# Side-chain choices in a minibinder against FabZ

The target is the 3-hydroxyacyl-[acyl-carrier-protein] dehydratase FabZ from Alkalilimnicola ehrlichii.

Target sequence: MNASTETSIALPDINDIMRNLPHRYPMLLIDRVVAFSKRERLVGIKNVTINEPYFAGHFPQKPVMPGVLILESMAQACGMLAFKSEQEELGGNHIIYLVAIDKARFKRPVEPGDQLRLEASLKRVMRGLWMFQAQAWVGDALAAEAEIRCTVKEA

Starting minibinder sequence: GDEAKVRHAIALARLFSLHGQFGYPARSIELAGASIDDEEIVVKLIVTLADSGYEFDVTLVFDKATMNEKSIRDEPRN

Co-folded model of the target and the binder:
């Protein structure tokens, strides 16, 4: 038997992300999935560049990624975890609504040139409510963390 | 001052809501209210989705001292 684990665990590229998440420019804030364990964990990356449109206003003299968008990146990683985890059962046609982001904490600024490592861990699923712990890292430094809840429903 | 912080919080709330609801585009984003006390700034928006017309109450809570987000809630209005 050919070792199809590489193929069966082939990680989503940007086209797969765009098929699963409805977000588009300028609010699609996850570039690649680099690790995935069904109904457990997903790790994605977001490359933060000077060409992102929100830096024009935040702030012209000192570009810093807004905290709300760091949280949005983390929520998109959680969404990818949910989509990929349910892909086989639901056929991949479903909608995610954000319910809440709680206990948000920010530990360092995120600037152009940084790569965010987005770590999403599933804590619990109850009646279509998905609860995650999420973190954003730059190298070994924690940049942000929060608890995230989404609903997942069939389209 | 407090007025500048509230304006900044409102701007951040609108930026967050540009994606509508989890990437489903908004037809409108209306400021429903903002408040500030000794500890927090609270911004409330009403987001109406372009395709479905569904409305969400979006509430963002910021730490006044740091201007960092503490929580965000999206609640369907129906």
């Amino acid at each position: 038997m050919n070792a199809s684990t590489e193929t069966s665990i082939a990680l989503p590229d940007i086209n797969d992300i765009m098929r699963n998440l409805p977000h588009r420019y300028p609010m699609l804030l996850i570039d690649r999935v680099v690790a995935f364990s069904k109904r457990e964990r997903l790790v994605g990356i977001k490359n933060v560049t000077i060409n992102e449109p929100y830096f024009a206003g935040h702030f012209p003299q000192k570009p810093v990624m807004p905290g709300v968008l760091i949280l949005e990146s983390m929520a998109q990683a959680c969404g990818m975890l949910a989509f990929k985890s349910e892909q086989e059962e639901l056929g991949g046609n479903h909608i995610i609504y954000l319910v809440a982001i709680d206990k948000a904490r920010f530990k360092r600024p995120v600037e152009p040139g940084d790569q965010l490592r987005l770590e999403a861990s599933l804590k619990r699923v109850m009646r279509g409510l998905w609860m995650f712990q999420a973190q954003a890292w730059v190298g070994d430094a924690l940049a942000a963390e929060a608890e995230i809840r989404c609903t997942v429903k069939e389209a | 001052g407090d007025e500048a912080k509230v304006r900044h919080a409102i701007a951040l709330a609108r930026l967050f809501s540009l994606h509508g609801q989890f990437g489903y585009p908004a037809r409108s984003i209306e400021l429903a209210g903002a408040s500030i006390d000794d500890e927090e700034i609270v911004v409330k928006l009403i987001v109406t989705l372009a395709d479905s017309g569904y409305e969400f109450d979006v509430t963002l809570v910021f730490d006044k001292a740091t201007m960092n987000e503490k929580s965000i809630r999206d609640e369907p209005r129906n």

All structures and changes in binding described here are computed predictions, not experimental observations.

## Round 1: H19L

Problem: Binder loop residue H19 rests against the target's M27 and E72. What happens when leucine takes its place?

Solution: H19L is predicted to destabilize the complex, so the starting design remains the current lead. Leucine keeps the contact with M27 but loses E72. A hydrocarbon side chain probably suits the methionine while offering the carboxylate nothing.

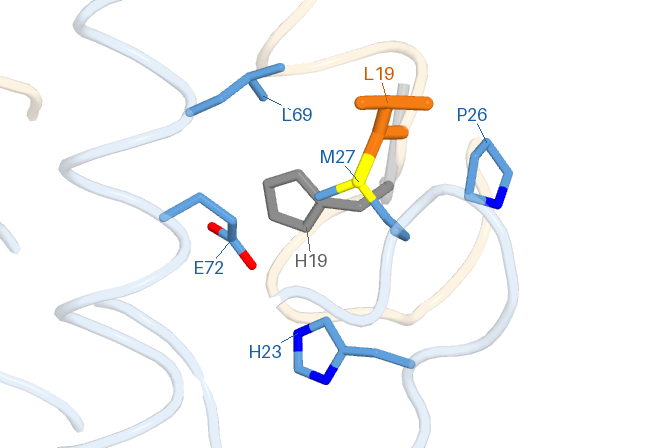
H19L, with the old side chain gray, the new one orange, and target residues, including M27 and E72, blue. Only one of the repeated predictions is pictured each time, with dashes for its possible hydrogen bonds; the text goes by what most predictions agree on, which may be fewer bonds.

## Round 2: Q21L

Problem: In the same binder loop, Q21 lies against target Y97 and hydrogen-bonds to the backbone of target L98. How does Q21L fare?

Solution: The calculation shows no clear preference, and Q21 stays. Leucine makes no lasting contact with the target, which suggests that glutamine's interactions bring little net benefit.

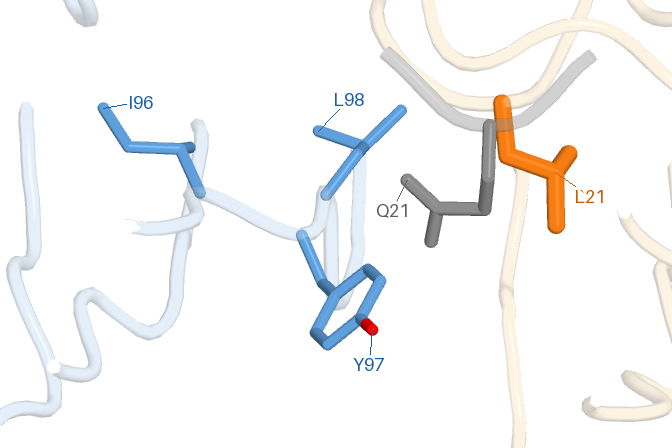
Q21L beside target I96, Y97 and L98.

## Round 3: G23R

Problem: Binder loop residue G23 hydrogen-bonds through its backbone to target H23. What does adding an arginine side chain do?

Solution: G23R is strongly disfavored by the calculation and is dropped. Arginine reaches target P22, I95 and I96 and bonds to the H94 backbone, but binder Q21 loses its contacts and binder F22 leaves target L21. Glycine may permit a loop shape that arginine cannot adopt, so the new contacts come at the neighbors' expense.

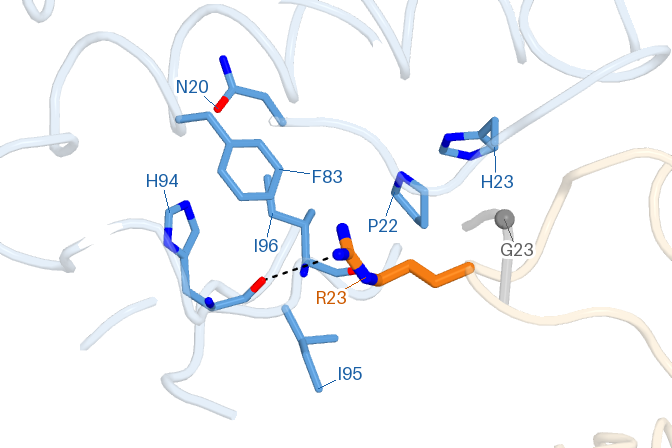
G23R among target P22, H23, H94, I95 and I96.

## Round 4: Y24R

Problem: Next along the binder loop, Y24 touches target P22, I95 and Y97. What follows from exchanging its ring for arginine?

Solution: Y24R is predicted to stabilize the complex, and this variant becomes the current lead. Arginine retains the P22 and Y97 contacts and adds a hydrogen bond to the backbone of target I96. Its flexible chain may fit this surface more easily than a rigid ring.

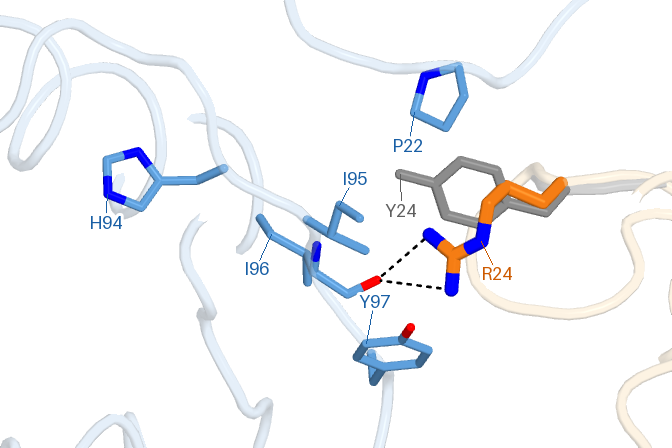
Y24R near target P22, I95, I96 and Y97.

## Round 5: N68D

Problem: In another binder loop, N68 leans on target F106. Does it matter if N68D adds a negative charge while keeping the shape?

Solution: Predicted stability is about the same, and the mutation is not kept. Aspartate still meets F106, so this contact apparently does not require the amide.

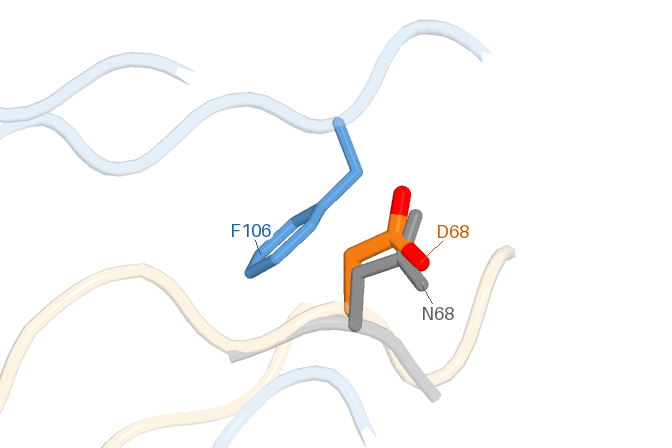
N68D next to target F106.

## Round 6: R24W

Problem: Binder R24 contacts target P22 and Y97 and bonds to the I96 backbone. How does tryptophan compare?

Solution: The calculation disfavors R24W, so arginine stays. Tryptophan touches only P22, and binder F56 also loses its contact with target Y97. As with tyrosine, a broad aromatic group seems awkward to fit here.

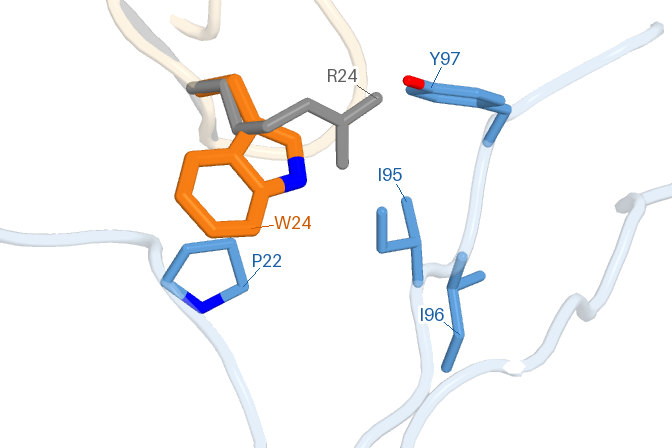
R24W with target P22, I96 and Y97.

## Round 7: R24L

Problem: Leucine could imitate the nonpolar contacts of binder R24 with target P22 and Y97, though not its hydrogen bond to I96. Where does R24L land?

Solution: It comes out roughly level in the calculation, and the current lead keeps R24. Leucine touches both P22 and Y97. Arginine's advantage over tyrosine therefore probably owes more to shedding the aromatic ring than to its charge or hydrogen bond.

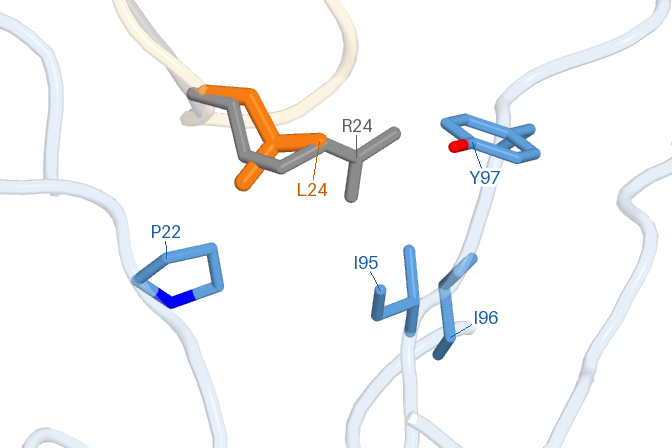
R24L alongside target P22, I96 and Y97.

## Round 8: H19F

Problem: In the current lead, binder H19 touches target M27 and hydrogen-bonds to target E72. What if its ring is swapped for phenylalanine's?

Solution: H19F is predicted to destabilize the complex and is set aside. Phenylalanine meets target P26, M27 and L69 but gives up E72. Together with H19L, this suggests that the nearby glutamate prefers a polar partner.

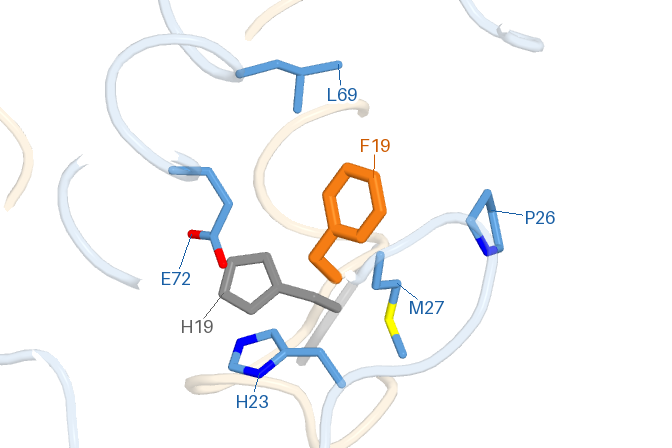
H19F amid target P26, M27, L69 and E72.

## Round 9: F22M

Problem: Binder loop residue F22 nestles among target L21, H23, A75, Q76, G79 and I96. How does flexible, hydrophobic methionine perform there?

Solution: F22M is disfavored by the calculation, and phenylalanine remains. Methionine touches target H23 and the strand residues I96, Y97 and L98, but misses the helix bearing A75, Q76 and G79. The ring probably fills the space between helix and strand more completely.

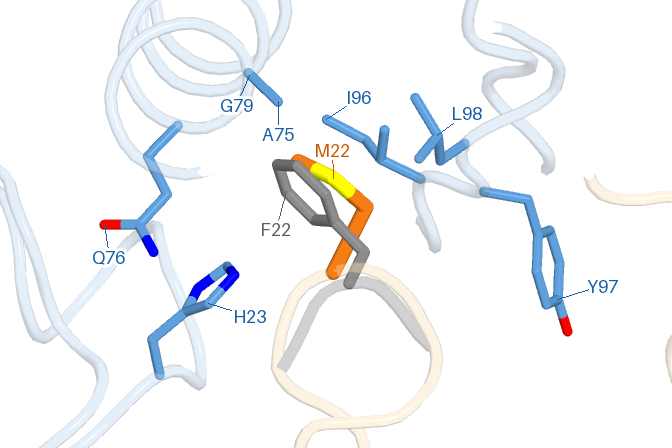
F22M with target H23, A75, Q76, G79 and I96 through L98.

## Round 10: N68F

Problem: Binder N68 sits against target F106. What comes of offering that ring an aromatic partner through N68F?

Solution: The mutation is predicted to destabilize the complex, so N68 stays. Phenylalanine touches F106 and finds no further partner, while binder R24 loses its target contacts. The local contacts do not explain the result.

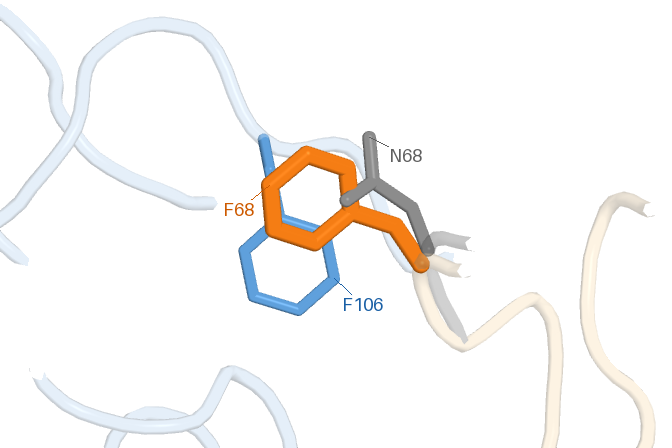
N68F beside target F106.

## Round 11: F22S

Problem: Binder F22 spans the pocket between the target's L21 and H23 loop, A75 helix and I96 strand. What is the effect of small, polar serine?

Solution: The calculation disfavors F22S, leaving the current lead unchanged. Serine hydrogen-bonds to the backbone of target I96 and L98, but the ring's packing is gone. The new bonds probably cannot repay the loss of buried nonpolar surface.

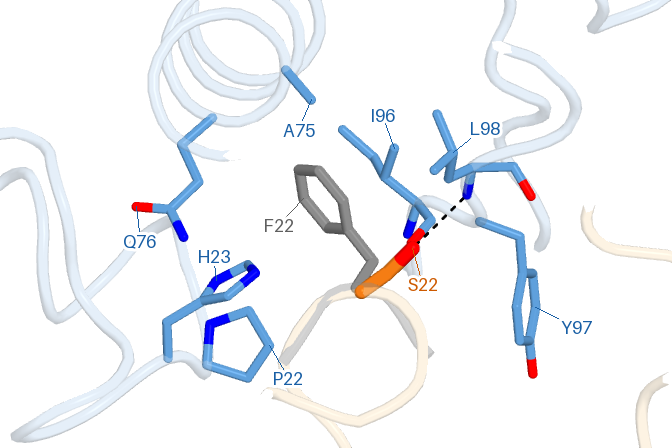
F22S near target H23, A75, I96 and L98.

## Round 12: D74V

Problem: D74, on the binder's fourth strand, pairs backbone to backbone with target V99. What does valine change?

Solution: D74V is slightly favored by the calculation and joins Y24R in the current lead. The backbone bond persists, and valine rests against target L98. Its preference for strands and its match to a hydrophobic neighbor may both help.

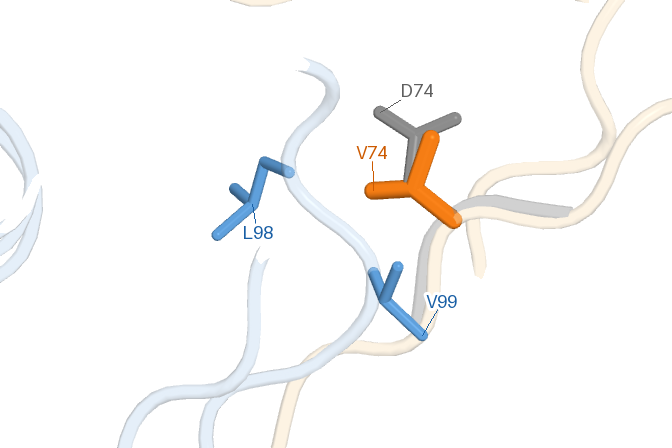
D74V with target L98 and V99.

## Round 13: H19R

Problem: In this lead, binder H19 touches only target M27. How does the longer, positively charged arginine fare?

Solution: H19R is predicted neither to stabilize nor to destabilize the complex appreciably, and histidine stays. Arginine contacts target M27 and L98 and forms a salt bridge with E72. Its polarity may explain why it is tolerated where leucine and phenylalanine are not, while the cost of stripping water from the charges could cancel any gain.

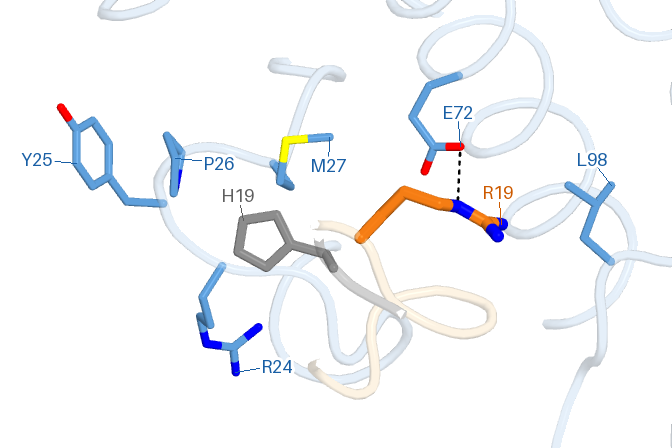
H19R among target M27, E72 and L98.

## Round 14: H8Q

Problem: H8, in the binder's first helix, lies against target F59. What happens with glutamine, which is polar but has no ring?

Solution: The calculation is essentially indifferent to H8Q, which is not carried forward. Glutamine only grazes F59, so close packing there seems to contribute little.

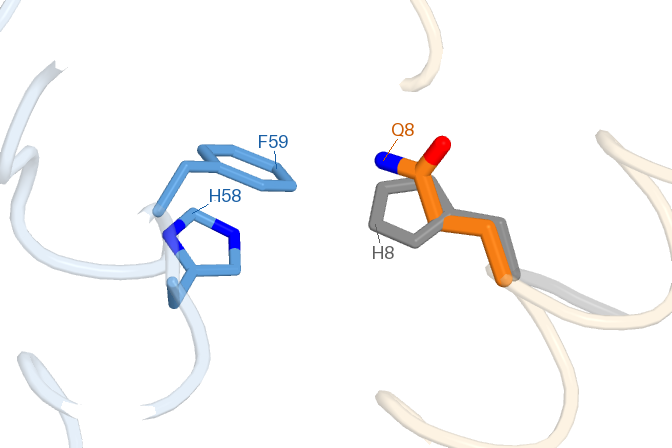
H8Q near target H58 and F59.

## Round 15: F22T

Problem: Binder F22 still touches target L21, H23, A75, Q76, G79 and I96. What does short, branched threonine do in its place?

Solution: F22T is predicted to destabilize the complex slightly and is left behind. Threonine contacts target I95 and Y97 instead of the pocket, and binder Q21 now bonds to target L98 through its own backbone. That rearrangement may soften the loss of the ring.

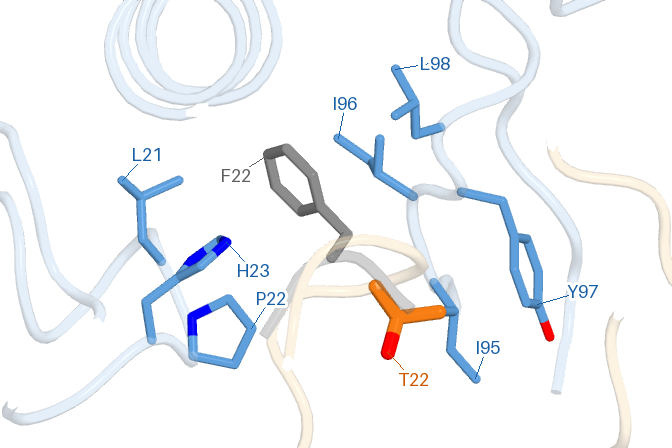
F22T with target L21, H23 and I95 through L98.

## Round 16: E69P

Problem: Binder loop residue E69 contacts target G67, V68, L71 and F106 and hydrogen-bonds to the V68 backbone. How does proline compare?

Solution: The calculation slightly favors E69P, and it enters the current lead. Proline keeps the same packing partners without the hydrogen bond, and binder F62 gains a contact with target V68. Proline may stiffen the loop while removing a charge from a largely nonpolar patch.

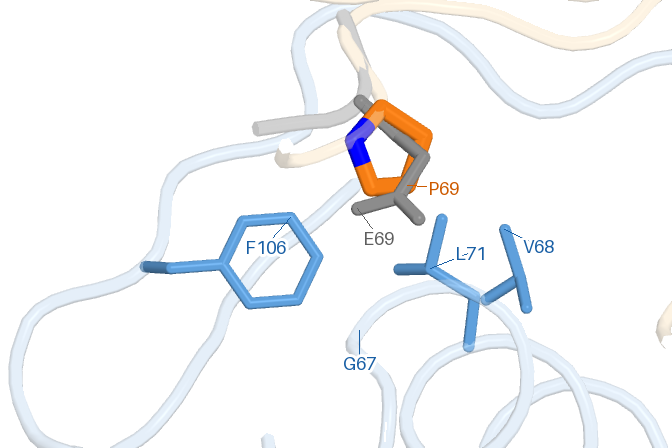
E69P against target G67, V68, L71 and F106.

## Round 17: K70V

Problem: K70, on the binder's fourth strand, makes backbone hydrogen bonds with target K103 and A104. What results from placing valine here?

Solution: Predicted stability hardly moves with K70V, so lysine is retained. Valine makes the same backbone bonds. Unlike valine at binder position 74, it gains no side-chain contact, which may be why it brings no benefit.

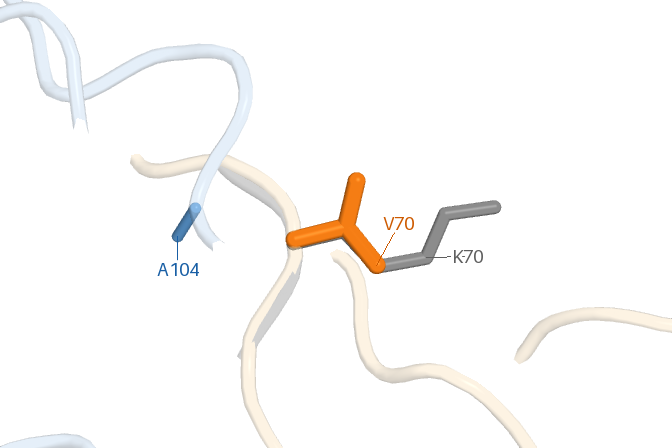
K70V beside target A104.

## Round 18: F22L

Problem: Binder F22 reaches from target L21 and H23 to I96 and the helix at A75, Q76 and G79. How does branched, nonpolar leucine serve there?

Solution: F22L is predicted to destabilize the complex, and F22 stays. Leucine settles on target Y97 and L98, while binder Q21 loses its hold on both. As with methionine, hydrophobicity seems insufficient without the ring's reach and shape.

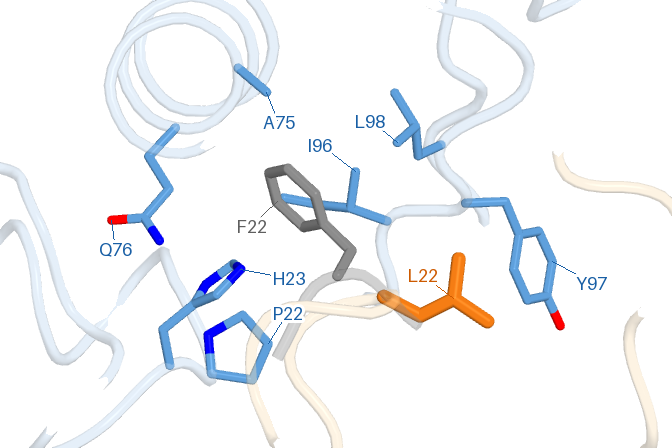
F22L amid target H23, A75, Q76, Y97 and L98.

## Round 19: L18Q

Problem: L18, in the binder's first helix, has no persistent contact with the target. What does polar glutamine do here?

Solution: L18Q is neither favored nor disfavored by the calculation and is not adopted. Glutamine merely brushes target M27, consistent with a position at the rim of the interface.

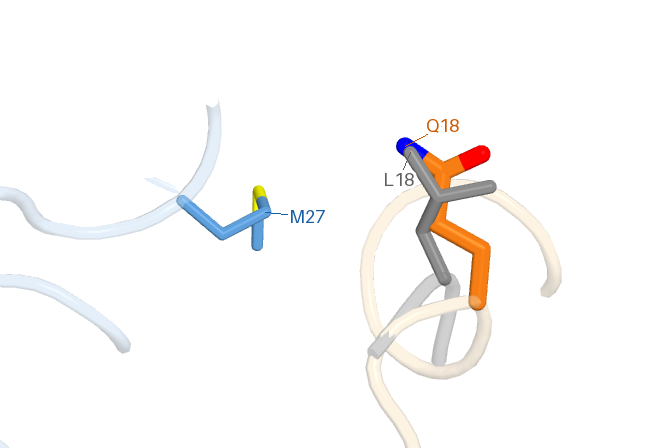
L18Q near target M27.

## What this target wants from a binder

The best design overall carries Y24R, E69P and D74V, and the calculation strongly favors it over the start.

Final sequence: GDEAKVRHAIALARLFSLHGQFGRPARSIELAGASIDDEEIVVKLIVTLADSGYEFDVTLVFDKATMNPKSIRVEPRN

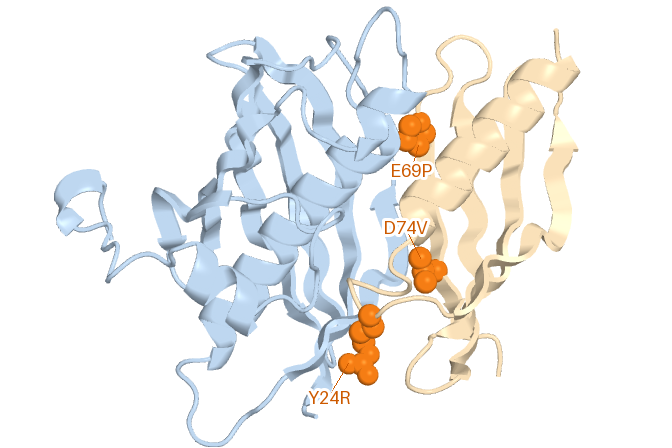
The final complex, with the target pale blue, the binder pale orange, and the side chains changed by Y24R, E69P and D74V as orange spheres.

The predictions favor a binder loop that sets F22 into the pocket lined by target L21, H23, A75, Q76, G79 and I96, with glycine following at binder position 23. They prefer histidine or arginine at binder position 19, near target M27 and E72. At binder position 24 they favor a nonaromatic side chain, although R24 keeps no steady target contact in the final model.

The binder's fourth strand pairs its backbone with target V99, I101, K103 and A104, and binder R73 forms a salt bridge with target D102. On and beside that strand, the calculation modestly favors compact nonpolar residues over acidic ones at binder positions 74 and 69. Binder L12, L15 and F16 cover a hydrophobic patch around target V68 and L69, though no mutation tests them.

The choices to avoid, according to the predictions, are smaller or nonaromatic replacements for binder F22, arginine at 23, purely hydrophobic side chains at 19, and bulky aromatic rings at 24 or 68.